User: How can a nanobody grip a surface where greasy side chains lie among charged ones and exposed backbone? The target is the molybdopterin synthase sulfur carrier subunit from a Chloroflexota bacterium.

Target sequence: MHDADSNEKVVVYLPAHMRGQAADRSEVFAEPGSLMDIIMSVVQQFPDLESDLLRGIQERDIAIAIDELITENDPTTQVKAGSEIRLLPAIAGG

Starting nanobody: QVQLVESGGGLVQAGGSLRLSCTASGYDGIFPYMAWYRQAPGKERELVAAITDDLIPLYADSVKGRFTISRDNTKNTVSLQMDSLKPEDTAVYYCNADAASSSGYGSDDFWGQGTQVTVSS

Computed backbone of the complex, before any changes:
């Protein structure tokens, strides 16, 4: 599992309640790019995550942090190689 | 029953500091994350800071560099050290903790009653 976590990738840390849908992994690697592309890469690697991730992000039940900064859920945000994305269960925006 | 109890709010002059603290009781385990939200009059509630169970702090841009979140997993306590306070930090601050759910998106959310922070100029 060495080259997959290199400085050339983005690591996505899953919320604890989703890890069972990702073979008990806490982290998933993706190519850098837009936030939407990274999320879709996670879904392609672990299809059971699709409903929870996409709906949670769309409905703001999941907060997204990039490199320790809590961000808006803007799907076009560019995420650089070596960055860390954390997906947090957000307390309903409303 | 899970209960969150907040403390440390109050009135402070601009440039001053406050430390908020929140302790969760009635939960068997370690919350995946704990957080502070705030809501100013006439504004939507916003996430200010969160901290993961492995102690990674996360901050809103408006407070990064001024606020420091920390937690003690053995006591299920989360704290928010607020330095260099500004009048725009005036809000009710809410402690939040989330319990993992096996059901998918959404979670069992727990909230404190809120503590008022008022920063005078």
């Amino acid at each position: 599992m060495h080259d997959a976590d290199s400085n050339e990738k983005v690591v996505v840390y899953l919320p604890a309640h989703m890890r069972g849908q990702a073979a008990d992994r806490s982290e998933v690697f993706a190519e850098p790019g837009s936030l939407m592309d990274i999320i879709m890469s996670v879904v392609q690697q672990f299809p059971d995550l699709e409903s929870d991730l996409l709906r949670g992000i769309q409905e703001r039940d999941i907060a997204i942090a990039i490199d320790e900064l809590i961000t808006e859920n803007d799907p076009t945000t560019q995420v650089k190689a070596g960055s860390e994305i954390r997906l947090l269960p957000a307390i309903a925006g409303g | 029953q899970v209960q969150l109890v907040e403390s440390g709010g109050g009135l402070v002059q601009a440039g001053g500091s406050l430390r908020l603290s929140c302790t969760a009781s009635g939960y068997d385990g370690i919350f995946p994350y704990m957080a502070w939200y705030r809501q100013a009059p006439g504004k939507e509630r916003e996430l200010v800071a969160a901290i993961t169970d492995d102690l990674i702090p996360l901050y809103a841009d408006s407070v990064k560099g001024r606020f420091t979140i920390s937690r003690d997993n053995t006591k299920n306590t989360v704290s928010l050290q607020m330095d260099s306070l500004k009048p725009e930090d005036t809000a009710v601050y809410y402690c939040n903790a989330d319990a993992a759910s096996s059901s998918g998106y959404g979670s069992d959310d727990f909230w404190g009653q809120g503590t008022q922070v008022t920063v005078s100029s």

Model: It has to cover nonpolar atoms without stranding polar groups away from water. The site includes the target's Ala65 to Ile70 stretch, a strand bearing Arg86, Leu88 and Pro89, the tail after it, and helical Ala16 and His17. Numbering is sequential along each chain, with no antibody scheme. All structures and effects on binding here are a model's informed guesses, not measurements.

User: What does L58K+G106L, in the binder's CDR2 and CDR3, do?

Model: The pair is predicted to weaken binding sharply, and no reliable pose emerges. Binder Leu58 lies against the target's Ala65, Glu68, Ile70, Arg86 and Leu88, whereas Gly106 only grazes target His17. Burying a charge at 58 could be costly, though this variant cannot separate the two replacements.

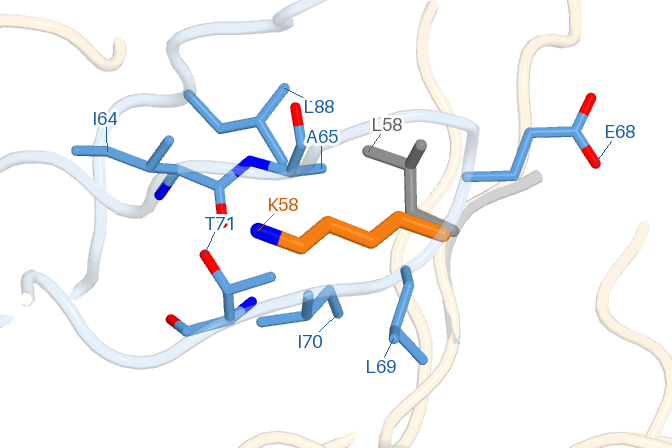
L58K, laid onto the earlier design's pose near target Ala65, Glu68, Ile70 and Leu88, with the old side chain gray, the new one orange and target residues blue. The close-ups each come from a single predicted structure, whose polar contacts are dashed; the text follows the consensus of the predictions, so the two can differ.

User: And Y59F, in CDR2?

Model: Predicted binding is essentially unchanged. Either residue forms backbone hydrogen bonds with the backbone of target Glu68 and Ile70, which need no side-chain hydroxyl. Binder Ser107 also gains contact with target His17, but the starting design remains the running best.

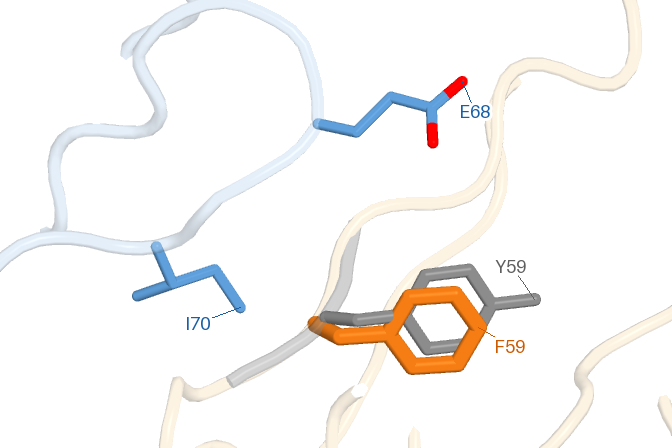
Y59F beside target Glu68 and Ile70.

User: What about D109F, in CDR3?

Model: It outperforms the start in silico and becomes the running best. Binder Asp109 meets only target Ile91, while phenylalanine spreads across Pro89, Ala90 and Ile91. That nonpolar stretch probably suits a ring better than a carboxylate that prefers water.

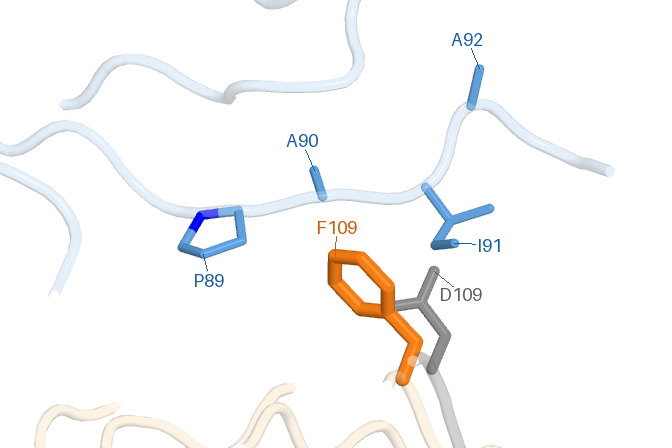
D109F with target Pro89, Ala90, Ile91 and Ala92.

User: How does Y33G+L58Y, in CDR1 and CDR2, fare?

Model: It underperforms badly in silico, with no dependable placement on the target. Glycine removes the binder side chain that rests on target Pro89 and hydrogen bonds to its backbone. Tyrosine may also crowd the space around Leu58, so either could be responsible.

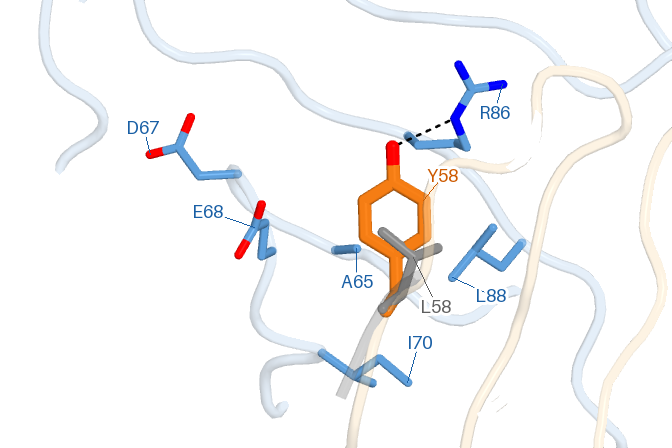
L58Y among target Ala65, Glu68, Ile70, Arg86 and Leu88.

User: What happens with I56L+F109I, in CDR2 and CDR3?

Model: Binding is predicted to weaken. Binder Leu56 keeps isoleucine's contact with target Arg86 and adds Glu68, but Ile109 only brushes target Ile91, giving up Pro89 and Ala90. The lost coverage is a plausible cause, though it is not isolated.

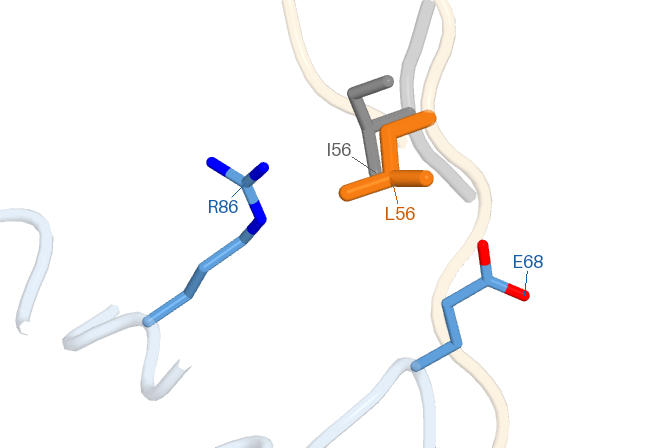
I56L next to target Glu68 and Arg86.

User: And L58M?

Model: It performs about level with the running best in silico and is not kept. Methionine reaches the same target residues as leucine: Ala65, Glu68, Ile70, Arg86 and Leu88. A flexible, nonpolar chain of similar size apparently fills the same space.

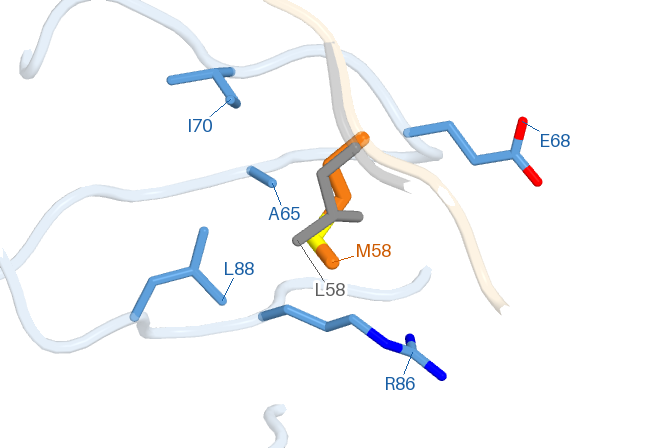
L58M among target Ala65, Glu68, Ile70, Arg86 and Leu88.

User: What does L58K do by itself?

Model: It is predicted to weaken binding drastically, leaving no trustworthy pose. Lysine is long and flexible like methionine, so its charge is the likely problem. It would have to shed water beside the target's Ala65, Ile70 and Leu88, near positive Arg86, and target Glu68 seemingly cannot compensate.

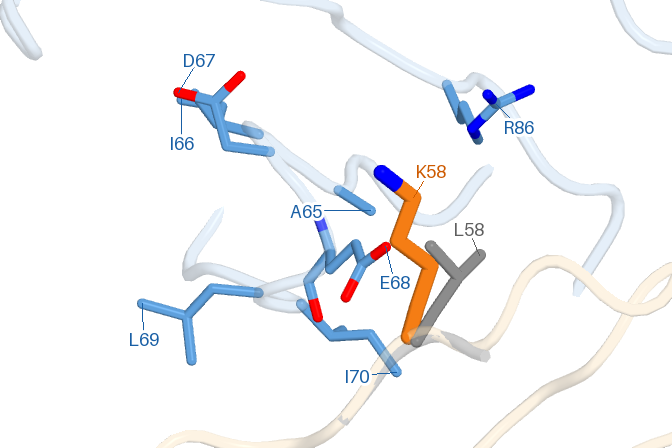
L58K, overlaid on the earlier design's pose, near target Ala65, Glu68, Ile70 and Arg86.

User: How about I56D?

Model: This variant underperforms in silico. Aspartate trades isoleucine's packing against target Arg86 for a salt bridge, and binder Lys64 gains another with target Glu68. Exposed charge pairs compete with water, so they may not repay the loss of nonpolar contact.

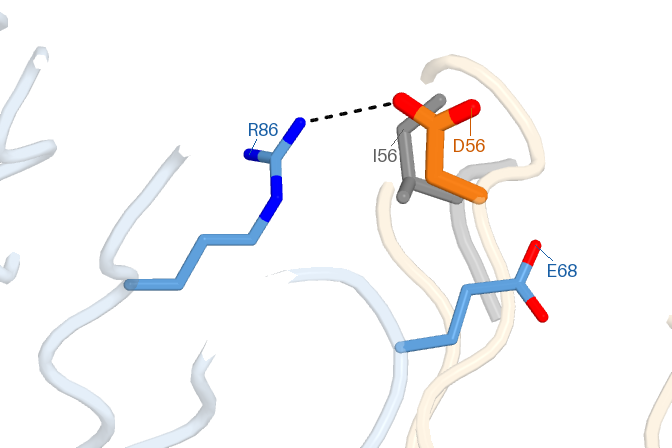
I56D with target Glu68 and Arg86.

User: And I56W+G106D?

Model: Together they are predicted to strengthen binding, and both enter the running best. Binder Trp56 keeps the contact with target Arg86, extends to Glu68 and hydrogen bonds to the backbone of Asp67. An indole offers both a broad face and an NH donor. Binder Asp106 has no lasting contact, so tryptophan is the likelier contributor, although neither is tested alone.

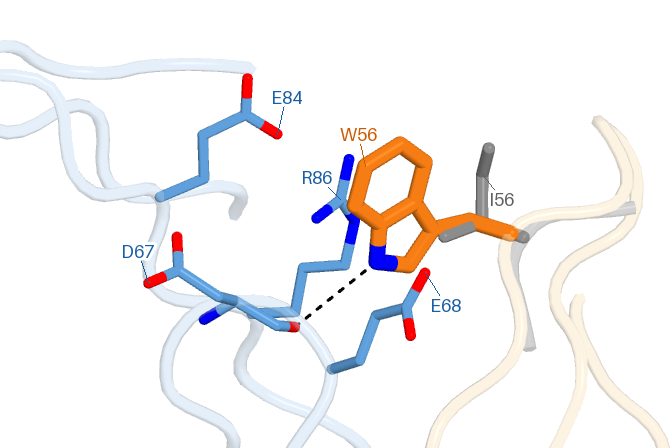
I56W amid target Asp67, Glu68, Glu84 and Arg86.

User: What comes of A100L, in CDR3?

Model: It outperforms the running best in silico and is carried forward. Binder Ala100 has no steady hold on the target, but leucine reaches Ala16 and His17 on the helix, presumably burying more nonpolar surface. Framework Glu44 of the binder also comes against target Gly93.

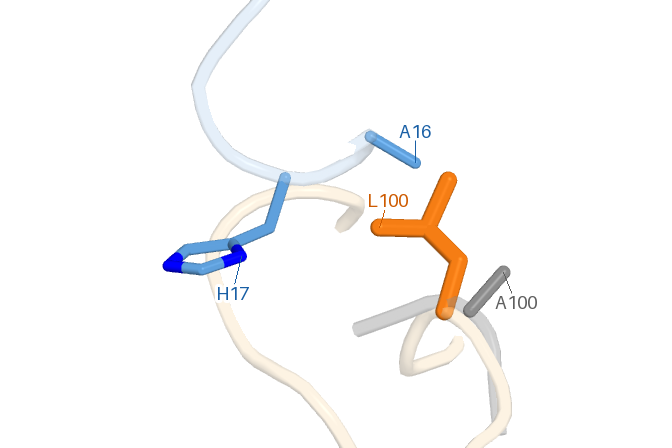
A100L beside target Ala16 and His17.

User: What about W56T+F109S?

Model: The pair is predicted to weaken binding. Binder Thr56 retains only target Arg86, losing Glu68 and the hydrogen bond to Asp67, while Ser109 merely skims target Ile91. Binder Lys64 and Ser107 also lose target Glu68 and Pro89, respectively. Both small side chains cover less, and their shares of the loss are unknown.

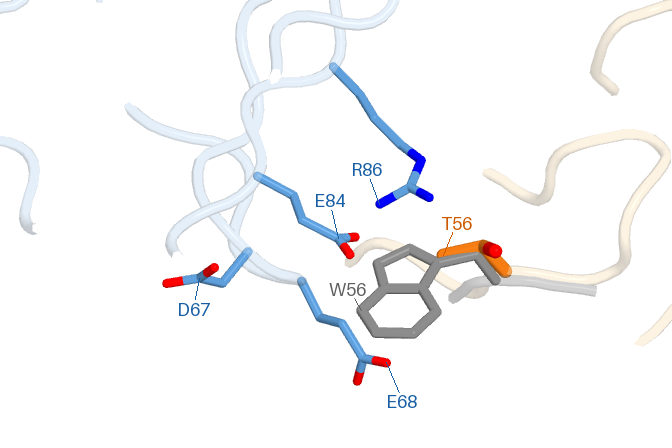
W56T near target Asp67, Glu68, Glu84 and Arg86.

User: And G104Y+F109W, both in CDR3?

Model: In silico, it underperforms. Binder Trp109 covers target Pro89, Ala90 and Ile91 as phenylalanine does, and Tyr104 finds no steady partner where glycine grazes target His17. Binder Tyr33 loses target Leu88, and Ser107 loses Pro89. Added bulk or the loss of glycine's flexibility may shift the loop.

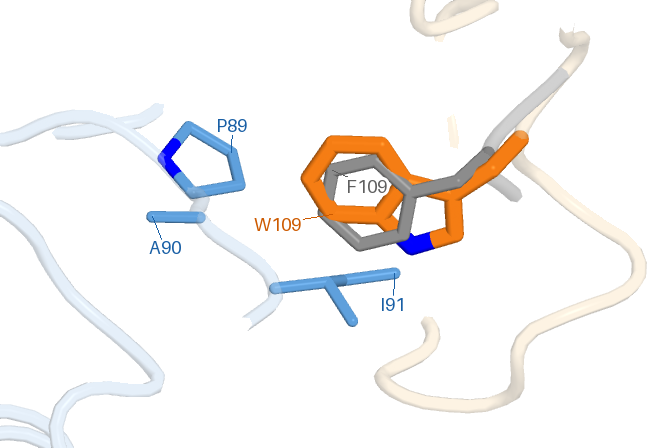
F109W with target Pro89, Ala90 and Ile91.

User: How does P57M+D106Y, in CDR2 and CDR3, compare?

Model: It is predicted to weaken binding greatly. Old and new residues alike hardly reach the target, with position 57 near Glu68 and 106 near His17. Yet binder Trp56 loses its contact and hydrogen bond with target Asp67, and Glu44 leaves target Gly93. Proline may hold its neighbour Trp56 in place, but the direct contacts do not explain the drop.

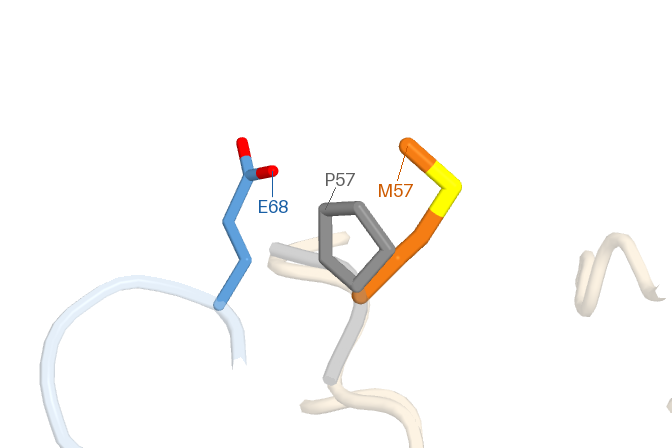
P57M near target Glu68.

User: What does A50M+L100Y, in the same two loops, do?

Model: It underperforms by a wide margin in silico. Binder Met50 reaches target Leu88, which alanine does not, and Tyr100 still meets target Ala16 and His17. However, binder Trp56, Lys64 and Ser107 lose contact with target Asp67, Glu68 and Pro89, respectively. Either larger side chain might be wedging the surfaces apart.

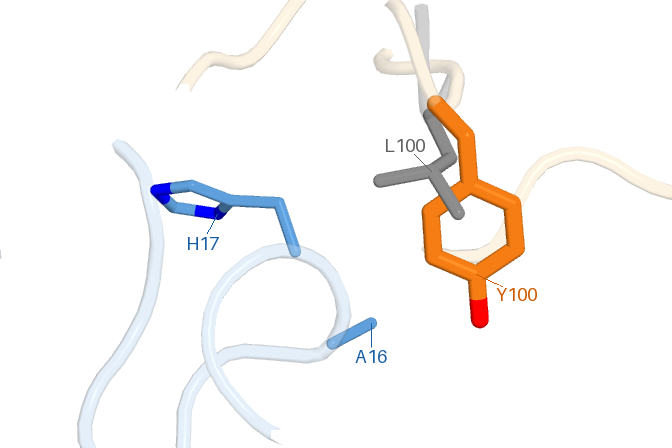
L100Y beside target Ala16 and His17.

User: And W56I+D106G?

Model: Restoring these two starting residues is predicted to weaken binding. Binder Ile56 touches only target Arg86, giving up Asp67 and Glu68, and Ser107 slips off target Pro89. Position 106 just grazes target His17 either way. This again points toward tryptophan, though the two positions still change together.

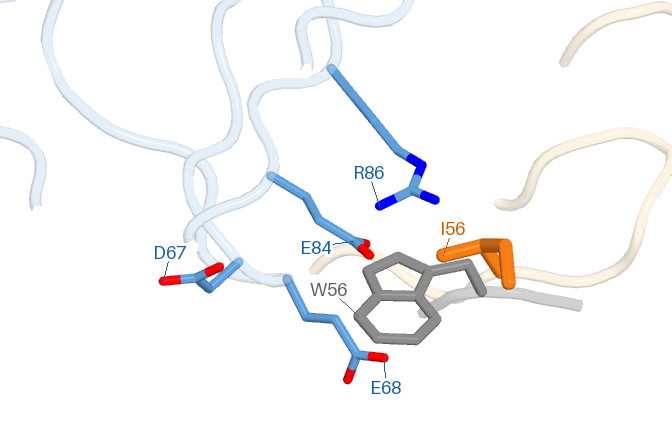
W56I with target Asp67, Glu68, Glu84 and Arg86.

User: What about A50D+T52S, both in CDR2?

Model: The variant underperforms severely in silico and yields no credible pose. Binder Ala50 has no steady target contact, and Thr52 only brushes target Arg86, so lost contacts explain little. Since methionine at 50 reaches target Leu88, aspartate might put a charge beside that greasy residue, but serine's part is unresolved.

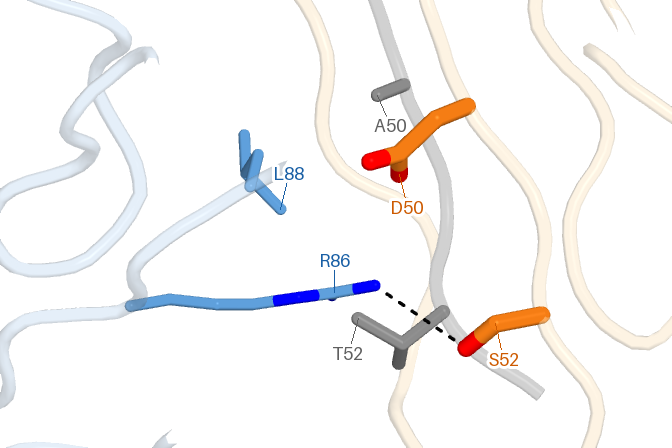
A50D+T52S near target Arg86 and Leu88.

User: How does L100F+S107D, in CDR3, turn out?

Model: The two are predicted to weaken binding. Binder Phe100 keeps target His17 but loses Ala16, and Asp107 gives up serine's contact with target Pro89. A flat ring may fit the helix less closely, or the carboxylate may turn away toward water.

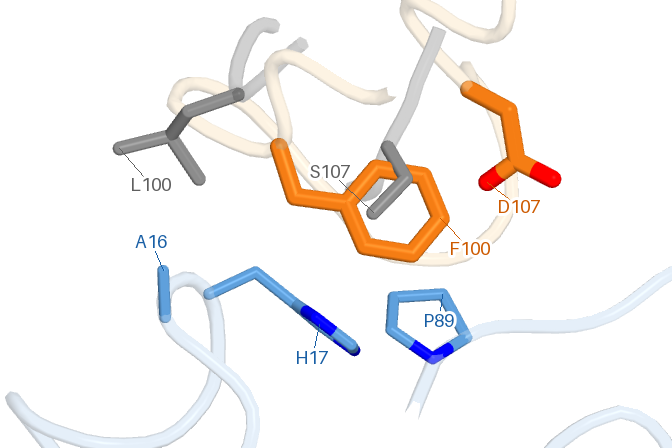
L100F+S107D with target Ala16, His17 and Pro89.

User: And L100R?

Model: Arginine underperforms leucine in silico. It only skirts target Ala16, His17 and Pro89, whereas leucine sits firmly against the first two. Length alone seems insufficient, probably because the charged tip favors solvent over this patch.

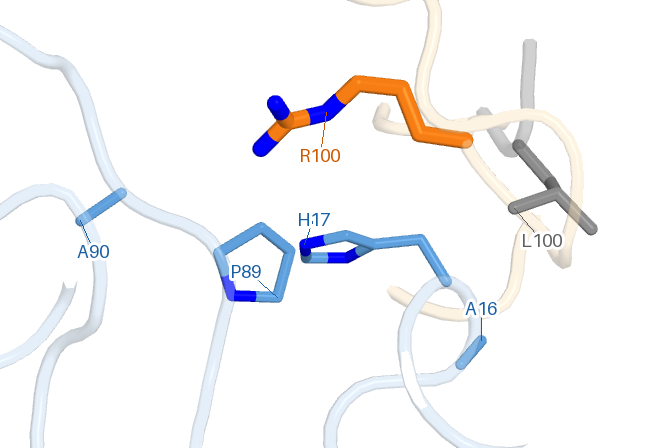
L100R near target Ala16, His17, Pro89 and Ala90.

User: What does Y33L+L58M do?

Model: It is predicted to strengthen binding and becomes the running best. Binder Leu33 keeps tyrosine's contacts with target Leu88 and Pro89. Met58 holds target Ala65, Glu68, Ile70 and Leu88 and adds Arg86, which Leu58 misses in this background. Binder Lys64 loses its salt bridge with target Glu68, and Ser107 leaves Pro89. L58M alone is neutral in an earlier background, hinting at a better fit for Leu33, but the gain may need both.

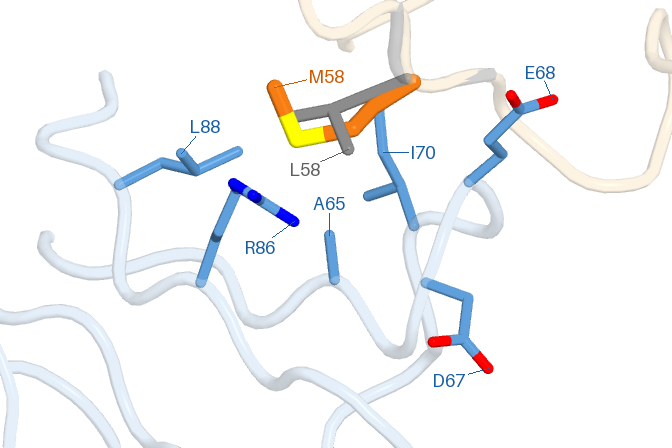
L58M among target Ala65, Asp67, Glu68, Ile70, Arg86 and Leu88.

User: Which design is best overall?

Model: That one, carrying Y33L+I56W+L58M+A100L+G106D+D109F. It far outperforms the start in silico, and its interface is predicted with confidence.

Final nanobody: QVQLVESGGGLVQAGGSLRLSCTASGYDGIFPLMAWYRQAPGKERELVAAITDDLWPMYADSVKGRFTISRDNTKNTVSLQMDSLKPEDTAVYYCNADALSSSGYDSDFFWGQGTQVTVSS

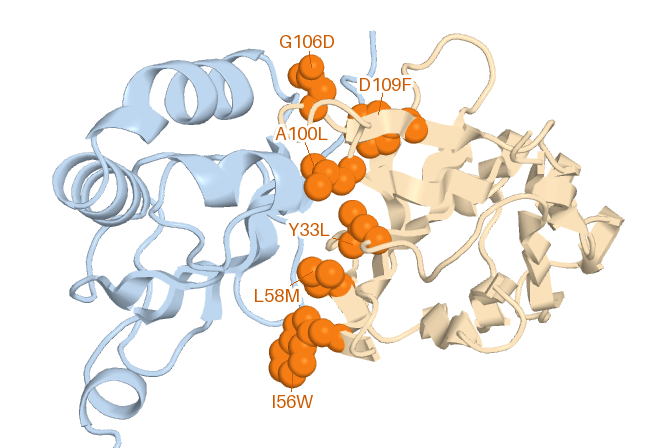
The whole final complex, with the target pale blue, the binder pale orange and side chains that differ from the start as orange spheres.

User: So what does this target want from a binder?

Model: The predictions favor well-fitted nonpolar side chains supported by hydrogen bonds to the target's backbone. Binder position 58 suits leucine or methionine, set among target Ala65, Ile70 and Leu88. Phenylalanine at 109 covers target Pro89 to Ile91, and leucine at 100 reaches target Ala16 and His17. Tryptophan at 56, spanning target Asp67, Glu68 and Arg86, and leucine at 33, against target Leu88 and Pro89, are also favored, though each gains alongside another replacement.

Binder position 59 pairs with target Glu68 and Ile70 through its backbone and accepts tyrosine or phenylalanine. The framework takes part too: binder Leu47 meets target Ile70, Trp111 meets target Ile91, and Tyr37 hydrogen bonds to that residue's backbone.

The predictions disfavor charge in place of nonpolar contact, above all lysine at binder position 58, but also aspartate at 56 or 109 and arginine at 100. On less certain evidence from paired replacements, they also argue against shrinking residues 33 to glycine or 109 to serine, putting aromatic rings at 58 or 100, and replacing the binder's Ala50 or Pro57.